The target is a UBC core domain-containing protein from Rotaria.

Target sequence: MMTTRMFAERCCRRDLGEIKDNNNSSIIFVEPIDGDCLHLEAAITGPVSTPYENGILFIDLKLPEEFPFSPPQSIIFKHDIMHPNVNEINEFRSEISKQEFWSPTMTIRSILEHVWARLAIPGGDS

Starting binder sequence: MTKEEMKEIALELVDKMVEFQEREEAGEELSEEEIDEQFEAKYNFFQLLAEVPLEDILALLSDETIEKLKKIYENLGVTKRFQKAYDKYLERR

The predicted pose of the binder on its target:
Amino acid sequence: MMTTRMFAERCCRRDLGEIKDNNNSSIIFVEPIDGDCLHLEAAITGPVSTPYENGILFIDLKLPEEFPFSPPQSIIFKHDIMHPNVNEINEFRSEISKQEFWSPTMTIRSILEHVWARLAIPGGDS
Amino acid sequence: MTKEEMKEIALELVDKMVEFQEREEAGEELSEEEIDEQFEAKYNFFQLLAEVPLEDILALLSDETIEKLKKIYENLGVTKRFQKAYDKYLERR
Repeated sequence: MMTTRMFAERCCRRDLGEIKDNNNSSIIFVEPIDGDCLHLEAAITGPVSTPYENGILFIDLKLPEEFPFSPPQSIIFKHDIMHPNVNEINEFRSEISKQEFWSPTMTIRSILEHVWARLAIPGGDS
Repeated sequence: MTKEEMKEIALELVDKMVEFQEREEAGEELSEEEIDEQFEAKYNFFQLLAEVPLEDILALLSDETIEKLKKIYENLGVTKRFQKAYDKYLERR
């Protein structure tokens, strides 16, 4: 019987495969940490015409056990970054952090592309 | 694709999910291919809900099938999402 976590892990694996098969975005890589499909290390490029241009930004991404029905538990930059959407513990927050704006159709790619887009064009508050 | 076509697909996916659930409740162990098919049916069903509200799909199901779908939601840990749609379905009846 497919449980909450089994479904989330299969969604994660589907999303990771899609990224590997169709990588023509700002995402350099996304991989599980210690084999945990819901705890990921990702690297994205710094958007052009921003202070992050020519940089690589590393992200610790934790997904909830009920992924994709709930937003990420946390999205944390592994480096100190000064940005309106990033707090004092390097945690990224935006509208997708809120259940009311979260869609179950969101994927790992769309999460990371959203983070990238906010680095380029800050969305005030989350 | 039209809303009616999406509803037809959603009904087919519900039937498939329920069939797998009934086989498992009867003690059958699904093969890896069948577990993949079960996942795909669930994944595609939830993708369709972005376009067709669950309450509209519930209106097309028997009470028996609604109860079986509720158990599928419970097994996935999303009972509150089911209850919200079920309440709307009851209001419209």

Every structure and outcome here comes from computational prediction, and none from a binding measurement.

Should we expect F46->G + Q47->S, in the binder's second helix, to leave binding intact or change it?

Result: Change it, much for the worse, in the prediction. Binder F46 rests against target F7 and F69, and binder Q47 against target T105. Neither replacement keeps a steady contact. Glycine removes an aromatic ring from a hydrophobic patch and tends to destabilize helices, but either change could contribute to the loss.

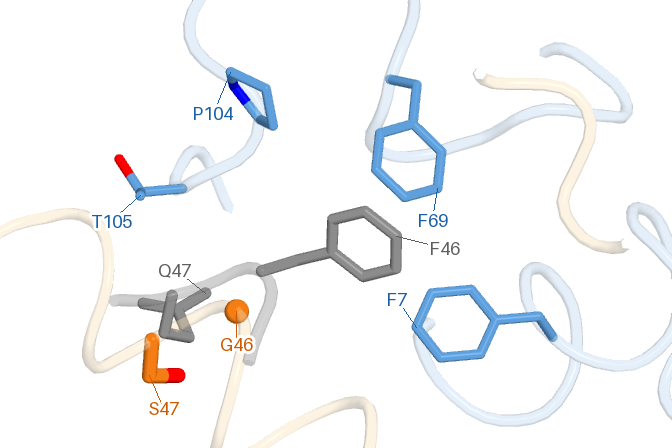
F46->G + Q47->S near target F7, F69, P104 and T105, with old side chains gray, new ones orange and target residues blue. In every panel, a dashed line is a polar contact in that particular model; the text goes by what most predictions agree on, which may be fewer bonds.

Is A59->P + K88->A, in the third and fifth helices, likely to make the binder stickier?

Result: Yes, it is predicted to be stickier. Neither position holds a steady contact with the target before or after, so contacts do not explain the gain, and we cannot credit either change alone. This design becomes the current lead.

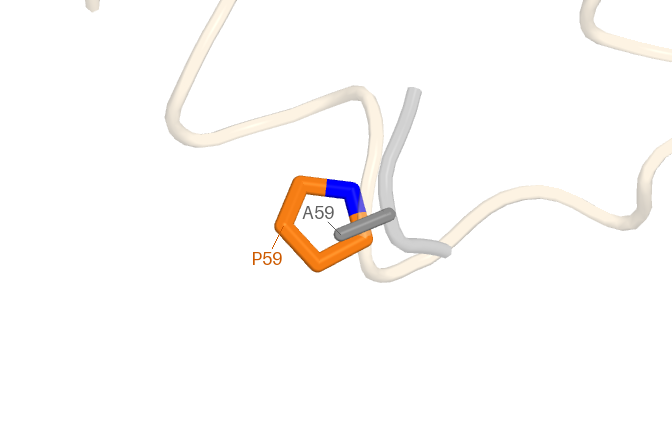
A59->P, with no target residue close enough to draw.

Does F39->T, in the second helix, retain, exceed or fall short of the current lead's binding?

Result: It falls far short in the model. Binder F39 spans target M2, F7, R10, C11 and R14, whereas threonine reaches only F7 and R10. Binder I35 picks up target R10 without making good the loss. This broad surface appears to need a large hydrophobic side chain.

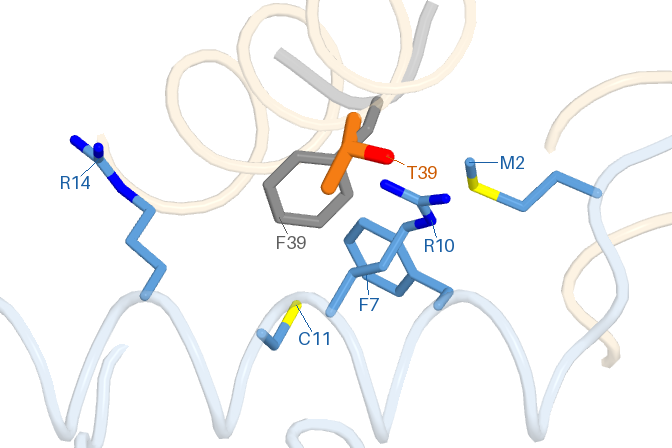
F39->T beside target M2, F7, R10, C11 and R14.

Is K42->R + L76->E, in the second and fourth helices, a gain-of-affinity pair?

Result: No, predicted affinity drops sharply. Binder position 42 touches target F7 with either side chain. Binder L76, however, lies against F7 and makes a backbone hydrogen bond to target T4, and glutamate does neither. Binder N75 and G77 also lose their bonds to T4, and binder R81 its bond to target F69, although F46 and Y73 of the binder find new contacts. A charge in place of the leucine is the likelier culprit, but it is not tested alone.

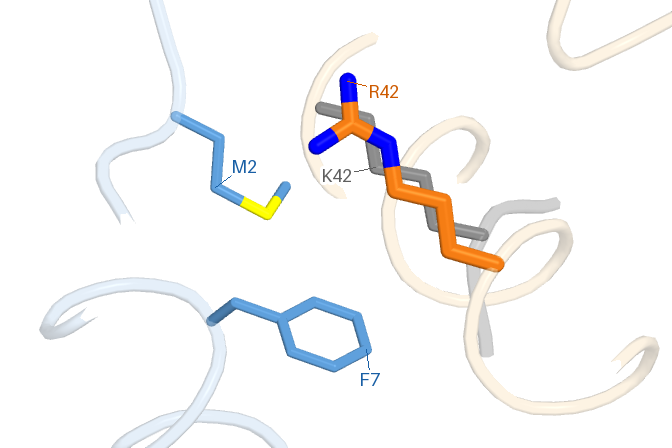
K42->R beside target M2 and F7.

Which label fits E40->Q + Y43->K, both in the second helix: beneficial, detrimental or neutral?

Result: Strongly detrimental, as computed. Glutamine gives up the salt bridge from binder E40 to target R14. Binder Y43 lies against target C11 and R14, but the lysine meets target I28 and T45 instead, and the whole binder shifts. Removing a negative charge and adding a positive one beside an arginine plausibly makes the original fit less favorable.

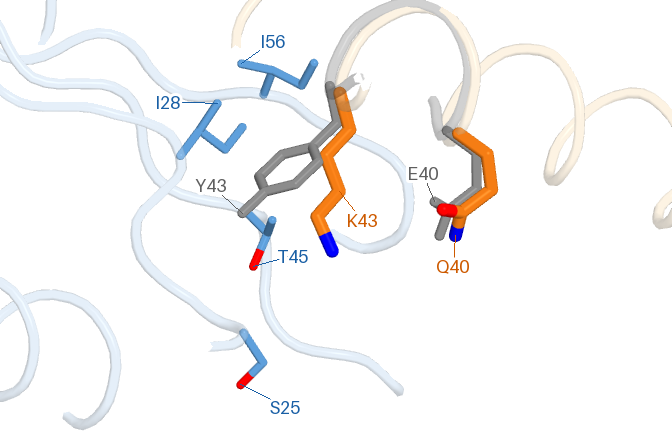
E40->Q + Y43->K near target S25, I28, T45 and I56, with the old binder superimposed on the new pose.

Should we expect N75->D + G77->F, in the fourth helix and the following loop, to preserve binding or alter it?

Result: Alter it, with a large predicted loss. Binder N75 touches target M1, and both N75 and G77 hydrogen-bond to target T4 through their backbones. The replacements only graze T4, while binder Q47 loses target T105 and binder R81 loses target F69. Since backbone atoms make the bonds to T4, the changes may disturb the shape or placement of this turn.

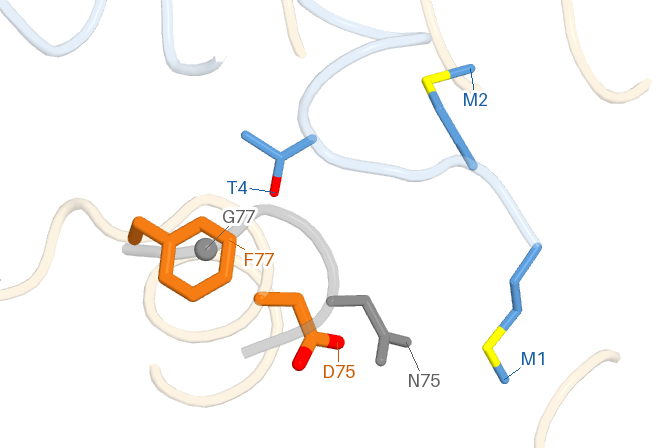
N75->D + G77->F beside target M1, M2 and T4.

Is K68->A, in the fourth helix, likely to make the binder stickier?

Result: No, predicted binding is about the same. Neither lysine nor alanine here makes a lasting contact with the target, so there is little to lose. The current lead keeps K68.

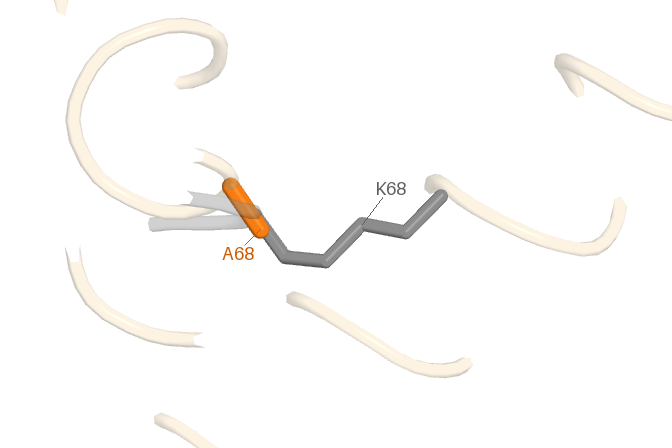
K68->A, with no target residue within drawing range.

Does G77->W, in the loop after the fourth helix, retain, exceed or fall short of the current lead's binding?

Result: It falls far short, by prediction. The backbone bond from binder position 77 to target T4 disappears, as do those from binder N75 and L76 and the bond from binder R81 to target F69. New contacts from binder F46 and L76 do not compensate. Glycine can adopt backbone angles that other residues resist, which may explain why both designs with an aromatic residue here fare poorly.

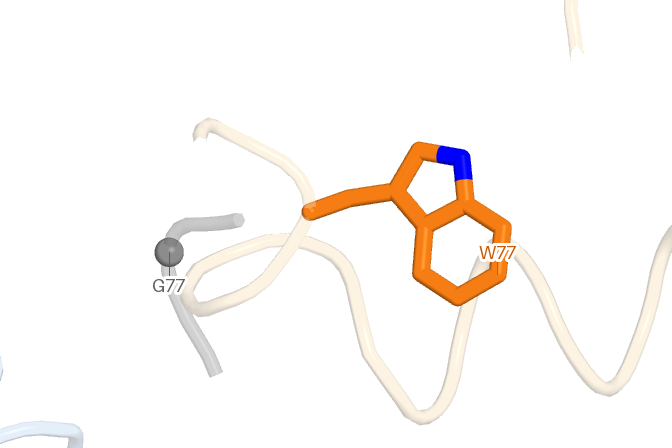
G77->W, with the old binder superimposed on the new pose and no target residue near enough to show.

Is F46->L + R81->E, in the second and fifth helices, a gain-of-affinity pair?

Result: No, it reduces modelled affinity. Leucine keeps the contact of binder F46 with target F69 and adds target P68 and P104. Glutamate also touches F69, but loses the hydrogen bond from binder R81 to that residue's backbone, along with target P104. Elsewhere binder Y43 and A50 gain contacts, while binder Q47 loses target T105 and binder N75 its bond to target T4. The effects are mixed, and we cannot assign the loss to one change.

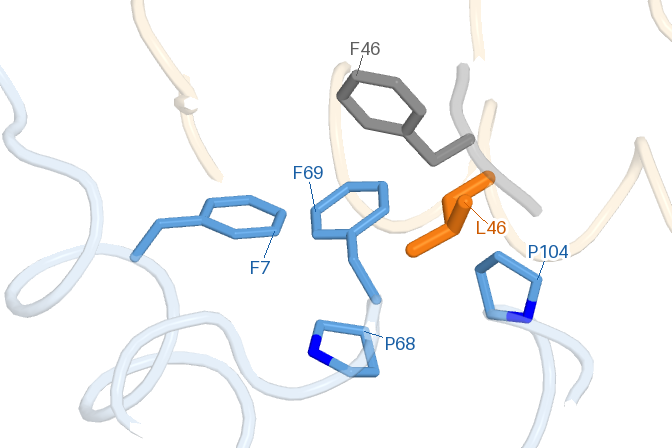
F46->L beside target F7, P68, F69 and P104.

Is D36->S, in the second helix, beneficial, detrimental or neutral?

Result: Neutral in the prediction. Binder D36 forms a salt bridge with target R10, which serine scarcely reaches. Salt bridges exposed to water often contribute little, and that may be the case here. The current lead keeps D36.

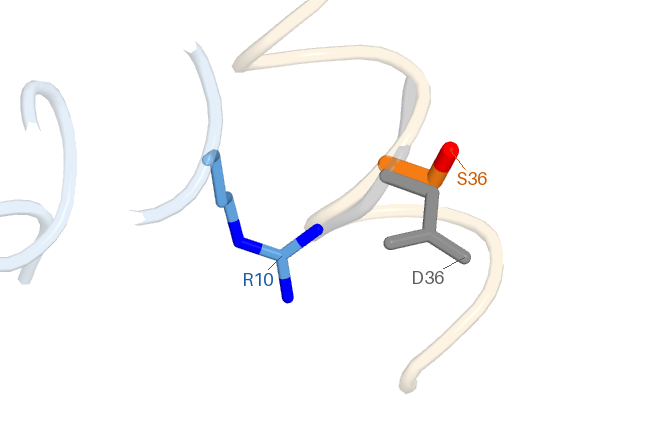
D36->S beside target R10.

Should we expect E24->L, in the first helix, to leave binding intact or change it?

Result: Change it, for the worse, as modelled. Binder E24 lies against target M1 and hydrogen-bonds to its backbone. Leucine cannot make that bond and only brushes M1, and binder R81 also loses target P104. Although methionine is hydrophobic, its polar backbone seems to be what matters at this position.

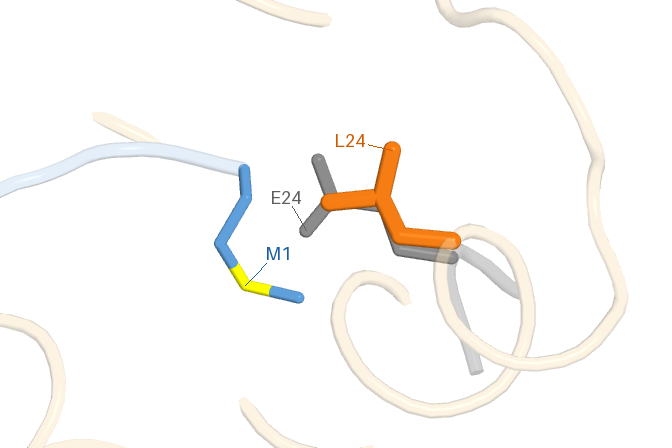
E24->L beside target M1.

Is K42->I, in the second helix, likely to make the binder stickier?

Result: Yes, the model expects a stickier binder. Lysine touches only target F7, while isoleucine touches both F7 and M2. Binder Q38 and L76 now reach target M2 as binder F39 lets go of it, and binder Y43 gains target F7. An uncharged, branched side chain plausibly completes a hydrophobic cluster around these two target residues. This design becomes the current lead.

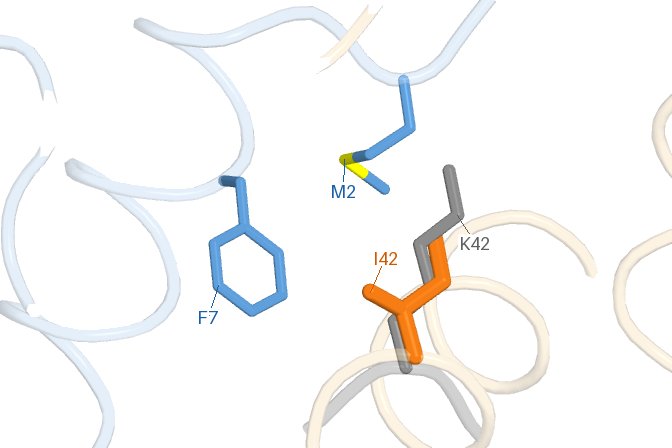
K42->I beside target M2 and F7.

Does P53->G + E91->A, in a loop and the fifth helix, retain, exceed or fall short of the current lead's binding?

Result: It roughly retains it, by prediction. Neither binder position engages the target steadily, with the old residues or the new. The changes are not carried forward.

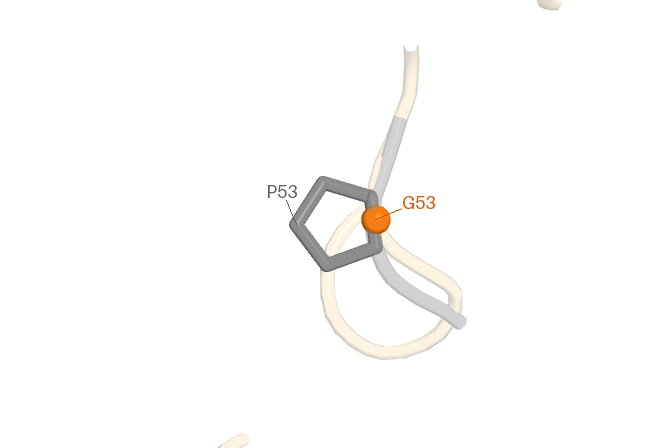
P53->G, with no target residue close enough to appear.

Is F39->Y + L76->A, in the second and fourth helices, a gain-of-affinity pair?

Result: No, computed affinity falls steeply. Tyrosine keeps the contacts of binder F39 with target F7, R10 and C11 but loses R14. Alanine gives up the grip of binder L76 on target M2 and F7 and its bond to target T4, although binder N75 gains a backbone bond there. Shrinking the leucine probably leaves a gap in the hydrophobic cluster, but the added hydroxyl may also cost something.

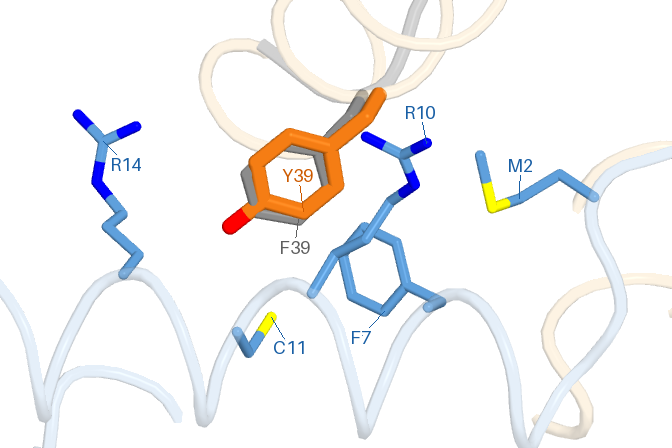
F39->Y beside target M2, F7, R10, C11 and R14.

Which label suits E32->V + L76->G, in the second and fourth helices: beneficial, detrimental or neutral?

Result: Predicted to be highly detrimental. Valine removes the salt bridge between binder E32 and target R10. Glycine keeps the backbone bond to target T4 but has no side chain to meet target M2 and F7. Binder E24, Q38 and R81 lose interactions too. Every design that replaces L76 suffers badly, which suggests its side chain matters, though each carries a second change.

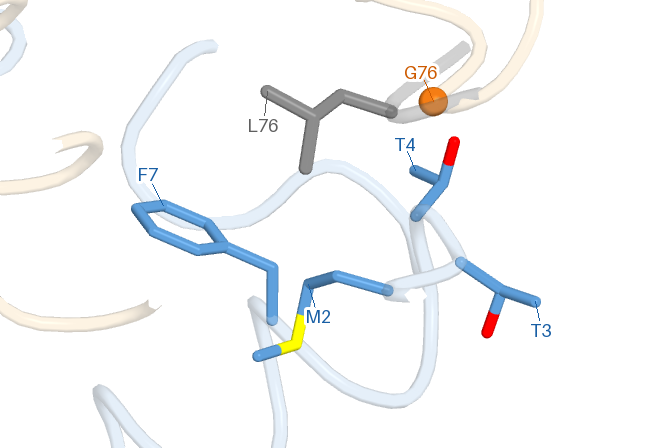
L76->G beside target M2, T3, T4 and F7.

Should we expect R81->M, in the fifth helix, to preserve binding or alter it?

Result: Preserve it, more or less, in the model. Methionine still lies against target F69 but cannot hydrogen-bond to its backbone as the arginine does, and binder N75 gains a backbone bond to target T4. The arginine's bond thus looks dispensable, so its loss alone is unlikely to explain the earlier design with glutamate here. The current lead keeps R81.

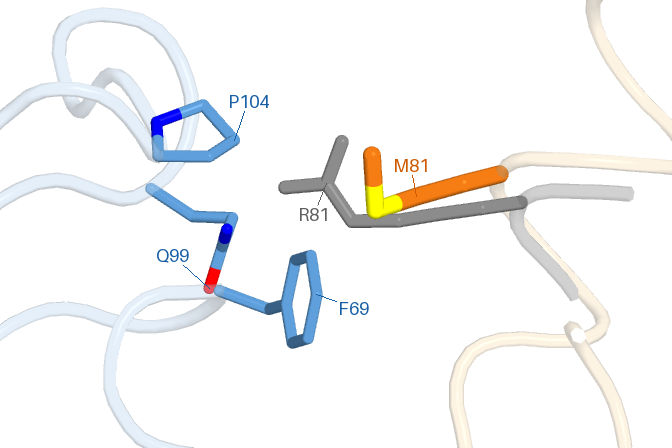
R81->M near target F69, Q99 and P104.

Is I35->W + Q47->H, both in the second helix, likely to make the binder stickier?

Result: No, predicted binding is essentially unchanged. Binder I35 only skims target M2 and R10, whereas tryptophan covers target M1, M2 and M6, and binder Q21 gains M1. Histidine touches target T105 just as glutamine does. The added contacts bring no evident gain, and the current lead stands.

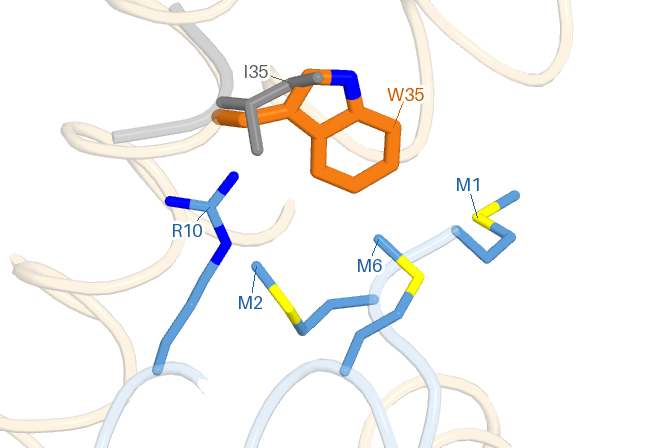
I35->W beside target M1, M2, M6 and R10.

The best design overall carries A59->P + K88->A + K42->I. It is predicted to bind far better than the starting binder, and its interface is modelled with confidence.

Its sequence: MTKEEMKEIALELVDKMVEFQEREEAGEELSEEEIDEQFEAIYNFFQLLAEVPLEDILPLLSDETIEKLKKIYENLGVTKRFQKAYDAYLERR

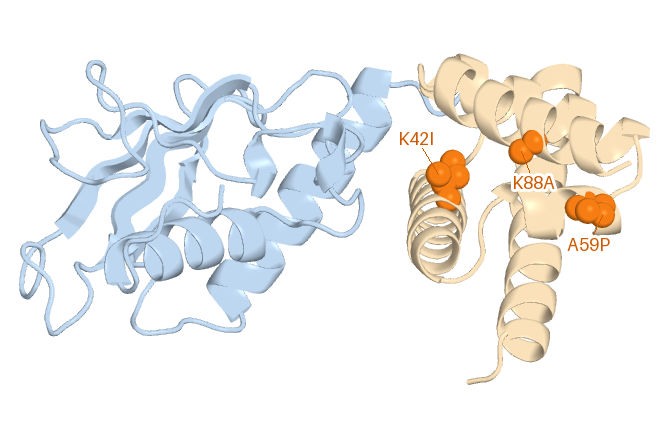
The whole final complex, with the target pale blue, the binder pale orange and side chains that differ from the start as orange spheres.

So what does this target want from a binder? The predictions favor hydrophobic cover over target M2, F7, C11 and F69. The clearest evidence is for a large ring at binder position 39 and isoleucine over lysine at 42. Paired changes also support keeping Y43, F46 and L76.

Around that patch, the predictions favor glycine at binder position 77, in a turn that presents the backbone of residues 75 to 77 to target T4. They also favor binder E24 for its bond to target M1 and, less certainly, binder E40 opposite target R14. Binder position 36 tolerates serine, and 81 accepts methionine against target F69.

What they argue against is shrinking the central hydrophobic side chains, putting charges in their place, or adding bulk at position 77.